# Recognition of an Enterococcus AcrR family regulator by a nanobody

The target is an AcrR family transcriptional regulator from an unclassified Enterococcus.

Target sequence: MVRTKKIYREHLLHGAYQLVVNDGFKHFHARNVAKQIQCSTQPIYREFENLKEFKDSLCVFIIQKVENFFKKHPIDDLDALSHTIAAYSKKYPKEFQRFFIEDNQCSEYLENYIRNHFEKVMKDSDYADMPQEKKDSTFKLFWYYTIGRLTLQTNQDMPQENCEHLLVSSK

Starting nanobody, numbered sequentially along the chain: QVQLVESGGGLVRTGGSLRLSCAASGSDVDIFTAKWYRQAPGLQREWIATIRFFGENDYASSVEGRFTGSRENEETVYLYLNNLEPEDTAVYYCEVLLWGESPTYWGQGTQVTVSS

Folding the sequences together gives this model.
Amino acid sequence: MVRTKKIYREHLLHGAYQLVVNDGFKHFHARNVAKQIQCSTQPIYREFENLKEFKDSLCVFIIQKVENFFKKHPIDDLDALSHTIAAYSKKYPKEFQRFFIEDNQCSEYLENYIRNHFEKVMKDSDYADMPQEKKDSTFKLFWYYTIGRLTLQTNQDMPQENCEHLLVSSK
Amino acid sequence: QVQLVESGGGLVRTGGSLRLSCAASGSDVDIFTAKWYRQAPGLQREWIATIRFFGENDYASSVEGRFTGSRENEETVYLYLNNLEPEDTAVYYCEVLLWGESPTYWGQGTQVTVSS
């Protein structure tokens, strides 16, 4: 049954989430997840073909949690997007460290998720007609600026200038 | 310390409705799964609903179609009790599993009384 399979999958992913948040991805093995949720490894390999698929699914699982947070914040411009990422990092500092920063694979999934928000903001802005190549460059600057600021904990010394103004100024 | 508080119980007539609340308080409390149970006098505690972070909720056949669970936010879930019958009279309990934790937490219960 679809509901029963979904319950098993969520249970395994929650156990993996708990392991990674507490201990990091270096401990992410089927045996360690099984130990965390007090089961054998058989349910894990029945549900996920291999460790790579399990990790991929965990990255998607965390995106769903991030989306649940993001849905509660109006994101009308780049400053709002940046502030929402900052608010997430303050509420879930361990998740931010483990999934946004420490692991390249999950960080790439989350970067793509944030890019989707960025593209939506740009489409609904005065910059809608910006060439895609320039939008891509602007997103990279936005991403590195936001992640760098949050990782270095450079918070209240931020210039009062609009982040959007700094990133999308021409000439 | 995590604390759970159920509320919203009370006295209601047959056919009436109530909204039960289960709220977690404490540092960094996000509910992953909440389960609702009820216990009538002299009977064993029975599962009636599971409220998930993702996907569809599950209900016991005795309440399906009449009871609906939902989330208010990360720390609070609701159970809407509709078309209540005297047989629904019980203490209602919430059991929650928090994100990143293994043990569950229980509230002390909220009384629902349905009169004829």
């Amino acid at each position: 049954m679809v509901r029963t399979k979904k319950i098993y999958r969520e249970h395994l992913l929650h156990g993996a989430y708990q392991l990674v948040v507490n201990d990091g991805f270096k401990h992410f093995h089927a045996r360690n997840v099984a130990k965390q949720i007090q089961c054998s490894t058989q349910p894990i390999y029945r549900e996920f073909e291999n460790l790579k698929e399990f990790k991929d699914s965990l990255c998607v699982f965390i995106i769903q949690k991030v989306e649940n947070f993001f849905k509660k914040h109006p994101i009308d411009d780049l400053d709002a997007l940046s502030h929402t990422i900052a608010a997430y990092s303050k509420k879930y500092p361990k998740e931010f460290q483990r999934f946004f920063i420490e692991d390249n694979q999950c960080s790439e999934y989350l970067e793509n998720y944030i890019r989707n928000h960025f593209e939506k903001v740009m489409k609904d802005s005065d910059y809608a007609d910006m060439p895609q190549e320039k939008k891509d460059s602007t997103f990279k600057l936005f991403w590195y600026y936001t992640i760098g600021r949050l990782t270095l904990q450079t918070n209240q010394d931020m210039p009062q200038e609009n982040c959007e103004h700094l990133l999308v100024s021409s000439k | 310390q995590v604390q759970l508080v159920e509320s919203g119980g009370g006295l209601v007539r047959t056919g009436g409705s109530l909204r039960l609340s289960c709220a977690a308080s404490g540092s960094d409390v996000d509910i992953f799964t909440a389960k609702w149970y009820r216990q009538a006098p002299g009977l064993q505690r029975e599962w009636i609903a599971t409220i998930r972070f993702f996907g569809e909720n599950d209900y016991a056949s005795s309440v399906e179609g009449r009871f609906t669970g939902s989330r208010e936010n990360e720390e609070t879930v609701y159970l809407y009790l509709n078309n209540l019958e005297p047989e629904d009279t019980a203490v209602y309990y919430c059991e929650v599993l928090l994100w990143g934790e293994s043990p569950t937490y229980w509230g002390q219960g909220t009384q629902v009384t349905v009169s004829s």

All structures and effects on binding described here come from computed models of the complex, not from measurement.

## The binding loops and the target's helices

The first variant makes the replacements D30->S and F53->W in the starting nanobody, which is the parent until a variant improves on it. D30, in CDR1, forms a salt bridge with target K65 and lies against target Y92, to which it hydrogen-bonds. F53, in CDR2, rests on target K65 and N68. The prediction flags the pair as probably far looser than the parent, and no reliable binding arrangement emerges. Either the lost charge or the bulkier ring could be responsible.

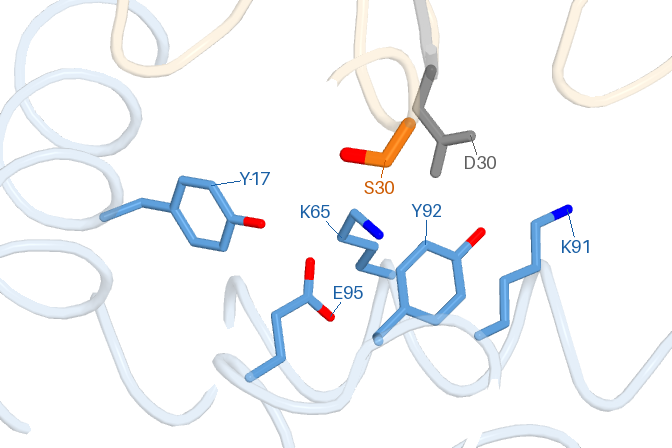
D30->S overlaid on the parent's pose near target K65 and Y92, with the old side chain gray, the new one orange and target residues blue. Dashes in these pictures mark polar contacts in a single prediction; a bond that most other predictions lack is treated as absent in the text.

The next variant combines D58->N with S102->D. Binder D58 forms a salt bridge with target R3, while S102, in CDR3, hydrogen-bonds to target Q18. With both replacements in place, the binder is predicted to underperform the parent by a wide margin. Its position on the target is uncertain. Asparagine cannot preserve the ion pair, and aspartate brings a charge beside a neutral amide, but their effects cannot be separated.

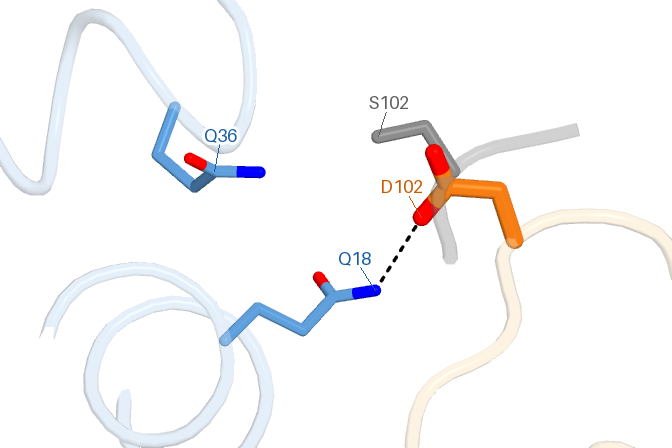
S102->D beside target Q18 and Q36.

F32->P and R52->E alter a ring that lies against target H14 and F61 and an arginine that leans on target I7. This variant may well bind much less tightly than the parent, according to the model, which cannot place it with confidence. Proline removes the aromatic surface and constrains the backbone, while glutamate may be repelled by nearby target E10.

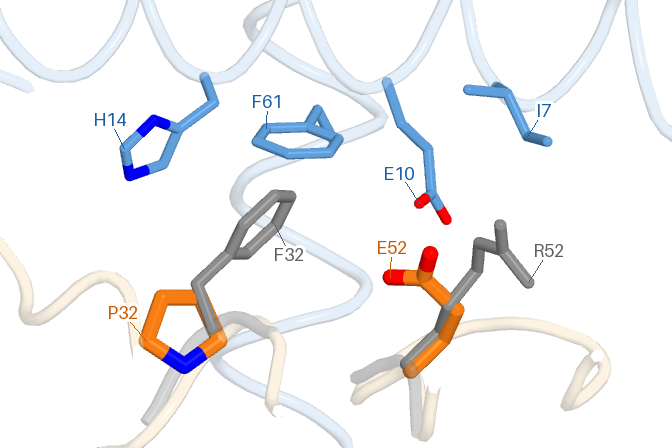
F32->P and R52->E overlaid on the parent's pose, with target I7, E10, H14 and F61.

The same positions, with the same original contacts, now receive F32->L and R52->W. The model marks this combination as probably looser than the parent. L32 touches target E10 and H14 but not F61, and W52 covers target I7 and E10. Binder T33 and F53 gain hydrogen bonds to E10, while binder L98 loses its backbone bond to H14. Leucine may fill the space between H14 and F61 less well than a ring, although the tryptophan could also contribute.

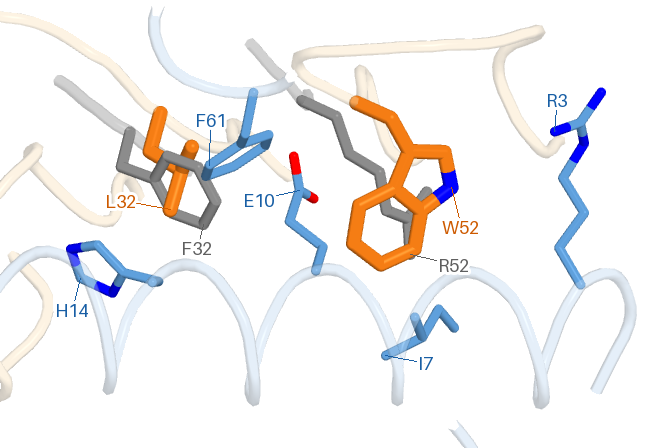
F32->L and R52->W among target I7, E10, H14 and F61.

## Around target E10 and F61

D28->S and F54->L come next. Binder D28 only grazes target K91, whereas F54 sits against target F61 and Q64. With these replacements, the binder is predicted to outperform the parent, and both are carried forward. S28 makes no lasting contact. L54 keeps the old packing partners and adds a backbone hydrogen bond to target E10. Neighbouring F53 also bonds to E10 through its backbone and trades target N68 for F61. The smaller leucine plausibly lets CDR2 settle closer, though a contribution from S28 cannot be excluded.

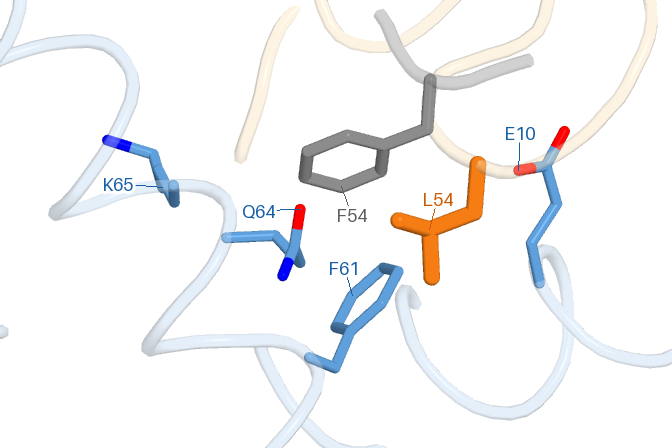
F54->L with target E10, F61, Q64 and K65.

In the new parent, F32 contacts target E10, H14 and F61, and the F53 ring lies across target F61, Q64 and K65. The variant carrying F32->N and F53->S may well bind far more weakly than the parent, by the computed comparison. No dependable complex is found. Small polar side chains probably cannot replace the nonpolar cover that these rings give F61.

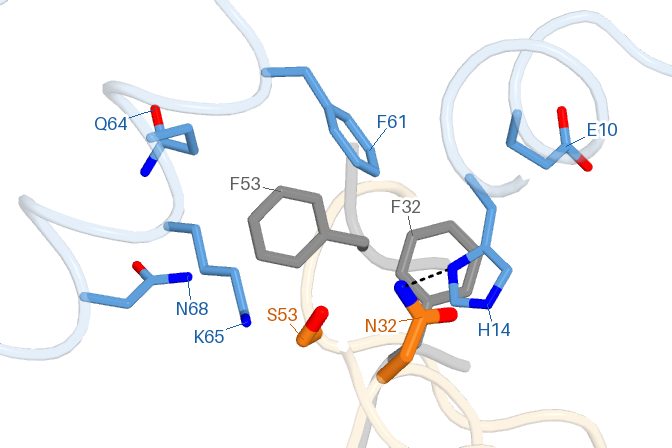
F32->N and F53->S near target E10, H14, F61, Q64 and K65.

T33->R changes a residue at the edge of contact with target E10, and S102->V removes the hydroxyl that bonds to target Q18. The prediction is that this pair is probably much looser than the parent. R33 finds no steady partner, V102 only brushes target Q18 and Q36, and binder F53 loses its backbone bond to E10. The lost hydrogen bonding is a likely cost, and the arginine forms no salt bridge to offset it.

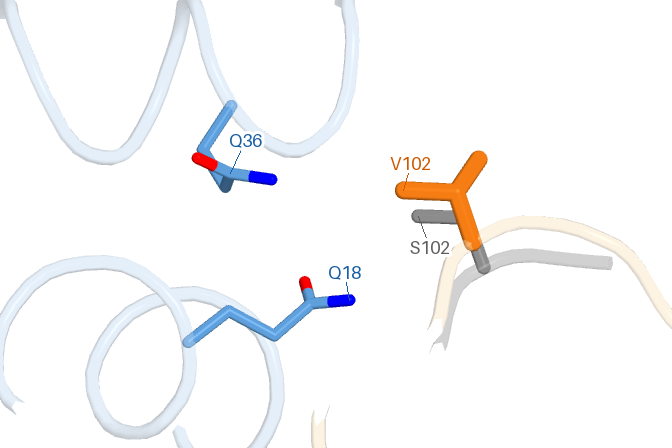
S102->V beside target Q18 and Q36.

The following variant carries T33->E and R52->S, at positions that both make only glancing contact with target E10 in the parent. So modified, the binder is expected to outperform the parent, and it takes over that role. E33 lies against target H11 and hydrogen-bonds to it, while S52 hydrogen-bonds to E10. Further packing appears between binder F32 and H11, binder T50 and target I7, and binder L54 and E10. A short hydroxyl seems to suit E10 and a carboxylate the histidine, but the gain belongs to the pair.

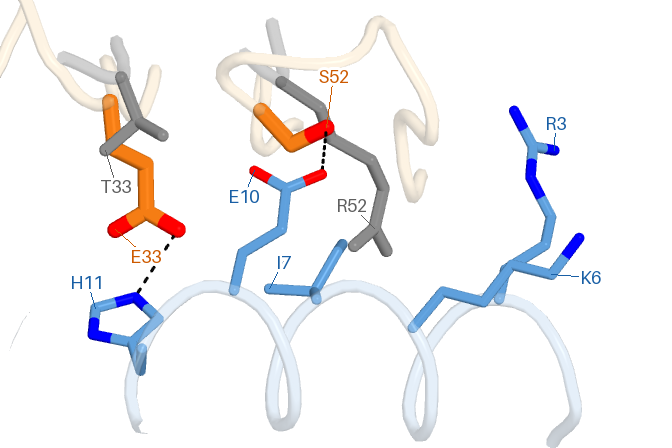
T33->E and R52->S with target I7, E10 and H11.

S52->K and S102->D replace the serines that hydrogen-bond to target E10 and Q18, respectively. As modelled, this variant may well hold the target far less tightly than the parent. K52 scarcely meets E10, while D102 keeps a bond to Q18. Binder F32, T50 and E56 lose their packing against target H11, I7 and K6, respectively. Like the earlier arginine, lysine may be too long to engage E10 from here despite its complementary charge. The new charge at position 102 may also carry a cost.

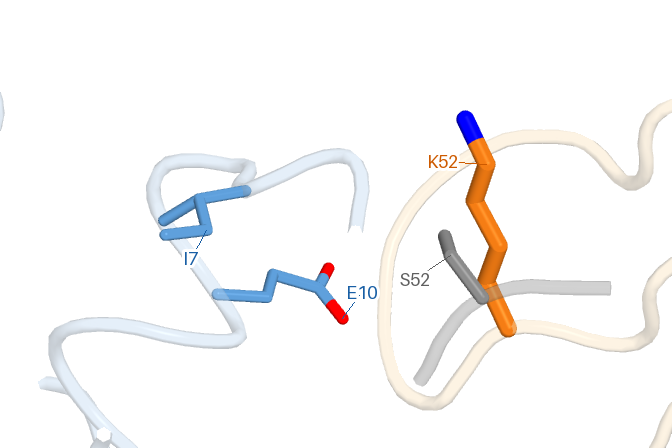
S52->K near target I7 and E10.

## The nonpolar surface from target Y17 to K65

F53->L and W99->V each exchange an aromatic side chain for an aliphatic one. F53 covers target F61, Q64 and K65, and W99, in CDR3, spans target H14, Y17, F61 and K65. The calculation flags the variant as probably far looser than the parent and gives no trustworthy geometry. Valine is presumably too small to bridge the surface under the indole, though the leucine's share is unknown.

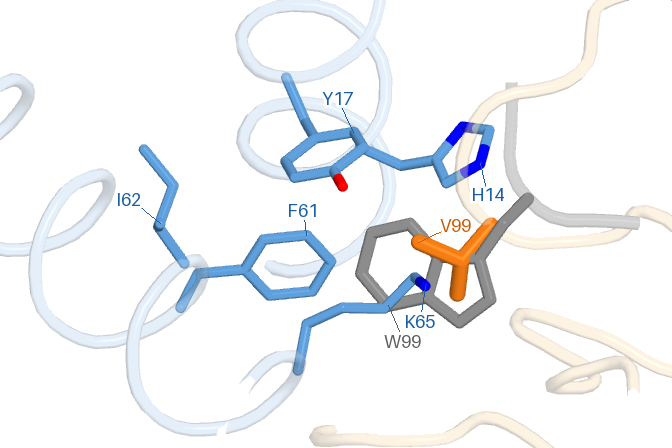
W99->V among target H14, Y17, F61 and K65.

L54->F restores the original ring where leucine touches target E10, F61 and Q64, and L97->I reshapes a side chain resting on target H14. With these in place, the binder is predicted to fall short of the parent. F54 keeps the packing partners, but both it and F53 lose their backbone bonds to E10. F53 also slips from F61 and Q64 back to target N68, and I97 only skims target H11 and H14. This reverses the shift seen with F54->L, supporting the idea that leucine helps seat the loop.

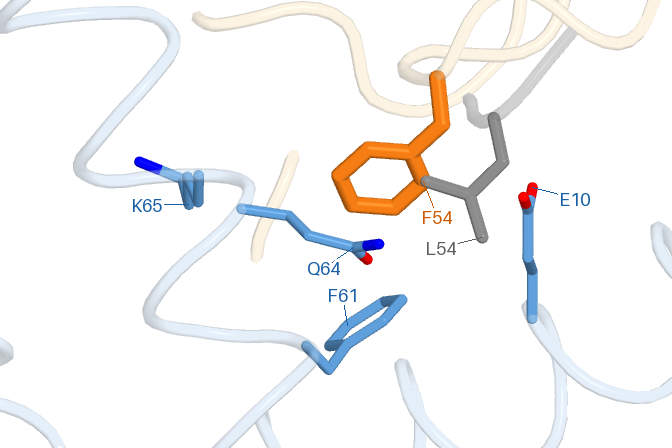
L54->F with target E10, F61, Q64 and K65.

F53->Y adds a hydroxyl to the ring on target F61, Q64 and K65, and N57->S shortens a residue that hardly reaches target I7. Judged from its model, this variant may well bind less tightly than the parent. Y53 keeps the backbone bond to target E10 and gains a hydrogen bond to target N68, but leaves Q64. S57 remains marginal, and binder T50 loses I7. The added polar contact apparently does not repay the lost packing.

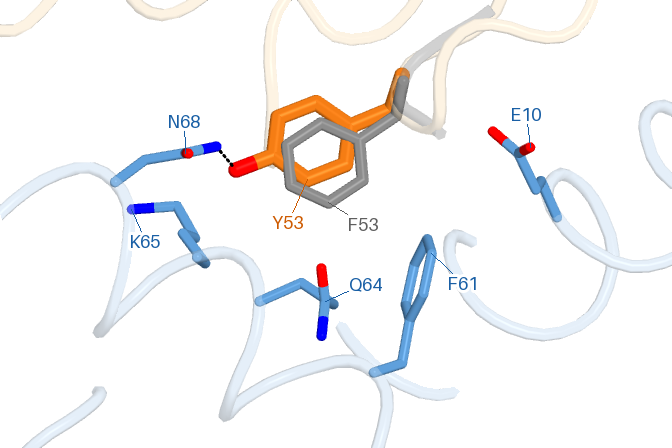
F53->Y near target F61, Q64, K65 and N68.

## The target's N-terminal edge

E56->S and D58->E affect acidic CDR2 residues that, in the current parent, lie against target K6 and I7, respectively. In predicted binding, the pair is probably indistinguishable from the parent, which is retained. S56 still touches K6, and the longer E58 reaches target R3 and T4 as well as I7. This edge seems tolerant, unless opposing effects happen to cancel.

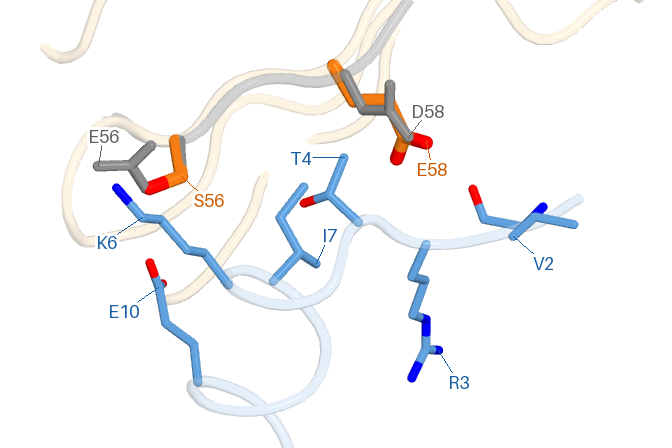
E56->S and D58->E alongside target R3, T4, K6 and I7.

## The surfaces flanking target H14 and F61

F32->R replaces the ring set among target E10, H11, H14 and F61, while L54->Y enlarges the residue against target E10, F61 and Q64. Carrying both, the binder is computed to perform far below the parent, with no well-defined placement. Burying a charge at position 32 may be costly, and tyrosine may hinder the seating of CDR2, as phenylalanine appears to.

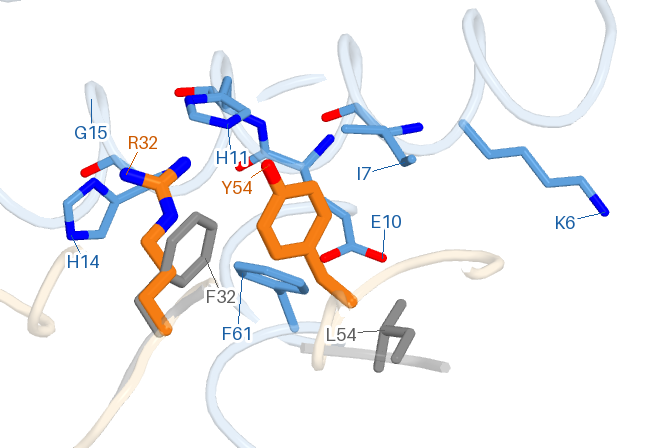
F32->R and L54->Y overlaid on the parent's pose, with target E10, H11, H14 and F61.

S28->A changes a residue with no stable target contact, and L54->Q puts an amide where leucine meets target E10, F61 and Q64. On the predicted evidence, this variant may well bind much more weakly than the parent. A28 grazes target K91. Q54 keeps the backbone bond to E10, still lies against E10 and F61, and hydrogen-bonds to Q64, while binder E101 loses its backbone bond to target Q18. These modest changes do not explain so large a drop, although stripping water from the amide may contribute.

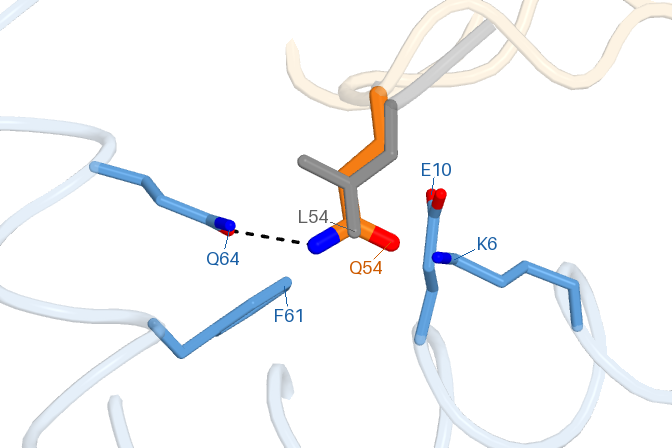
L54->Q with target K6, E10, F61 and Q64.

L97->Y and G100->V both add bulk to CDR3. L97 rests on target H14, and the G100 backbone hydrogen-bonds to target H14 and Q18. The model flags the pair as probably looser than the parent. Y97 makes no persistent contact, and V100 touches target V21 but lacks the glycine's bonds, although the binder's W99 backbone now bonds to H14. Farther away, binder S52 loses its bond to target E10, and binder E33 comes close to that like charge. The extra bulk seems to shift the wider interface.

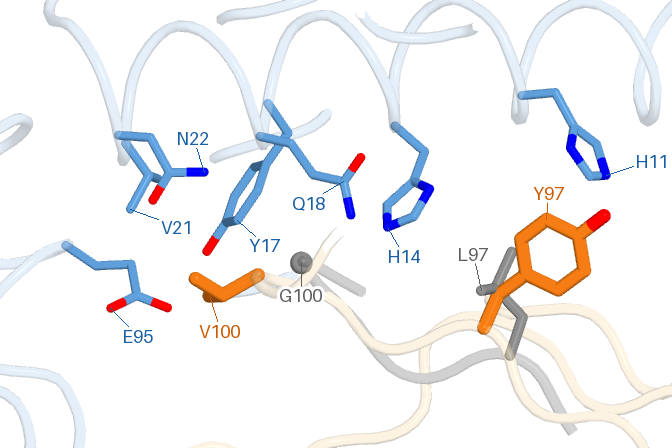
L97->Y and G100->V near target H11, H14, Q18 and V21.

F32->R returns, now with L54->A. In the parent, both positions touch target E10 and F61, with F32 also on target H11 and H14 and L54 on target Q64. With this pairing, the binder is predicted to underperform the parent greatly, and its docking is unresolved. Arginine fares badly with either a large or a small residue at position 54, which casts suspicion on it without isolating its effect.

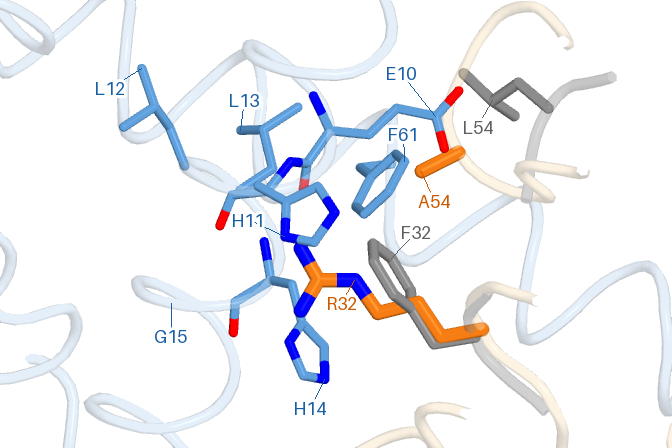
F32->R and L54->A overlaid on the parent's pose, with target E10, H11, H14 and F61.

F32->L and S102->D replace that same ring and the serine bonded to target Q18. Taken as a whole, the modelled variant may well bind far less tightly than the parent. Its contacts cannot be assigned reliably. Each replacement has appeared only in variants predicted to be weaker, so either could matter. Leucine's earlier loss of contact with target F61 suggests that position 32 needs shape as well as hydrophobicity.

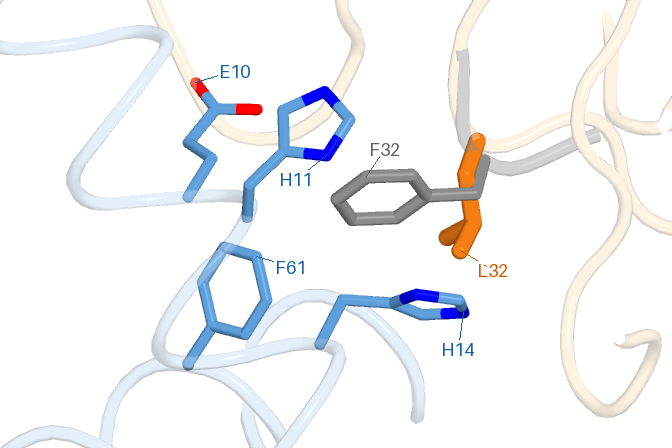
F32->L overlaid on the parent's pose, with target E10, H11, H14 and F61.

## The interface as a whole

The best design carries D28->S, T33->E, R52->S and F54->L. It is predicted to bind far better than the starting nanobody, and its interface is modelled with confidence.

Final sequence: QVQLVESGGGLVRTGGSLRLSCAASGSSVDIFEAKWYRQAPGLQREWIATISFLGENDYASSVEGRFTGSRENEETVYLYLNNLEPEDTAVYYCEVLLWGESPTYWGQGTQVTVSS

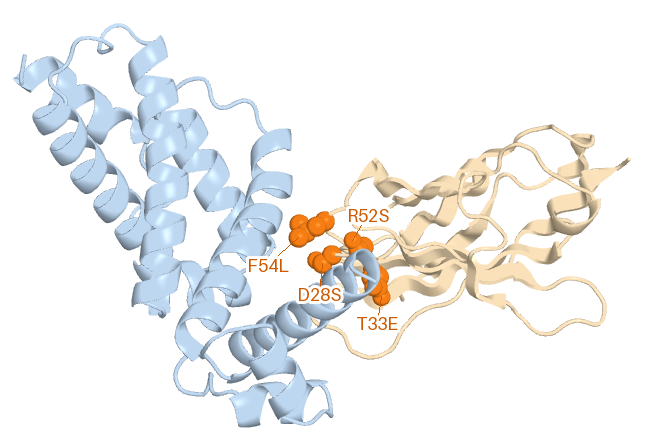
The final complex, with the target pale blue, the binder pale orange and side chains that differ from the start as orange spheres.

Because every replacement is tested with another, preferences at single positions are inferences. The predictions favor an aromatic core of binder F32, F53 and W99 around target F61, extending to H14, Y17 and K65. Beside it, they favor leucine at position 54, with the CDR2 backbone hydrogen-bonded to target E10.

Around this core, they favor polar groups of suitable reach: serine at 52 for target E10, glutamate at 33 for target H11 and serine at 102 for target Q18. Binder L97 and G100 maintain the fit of CDR3 against H14, and binder D30 and E74 retain salt bridges to target K65 and K72, although E74 is never varied. Positions 56 and 58 appear to allow some freedom.

The predictions disfavor variants that remove the core rings, put a long side chain at 52, move away from leucine at 54 or crowd positions 97 and 100. An opposite charge nearby or an extra hydrogen bond is not enough in these models. The favored designs add polar contacts while keeping the core packed against the target.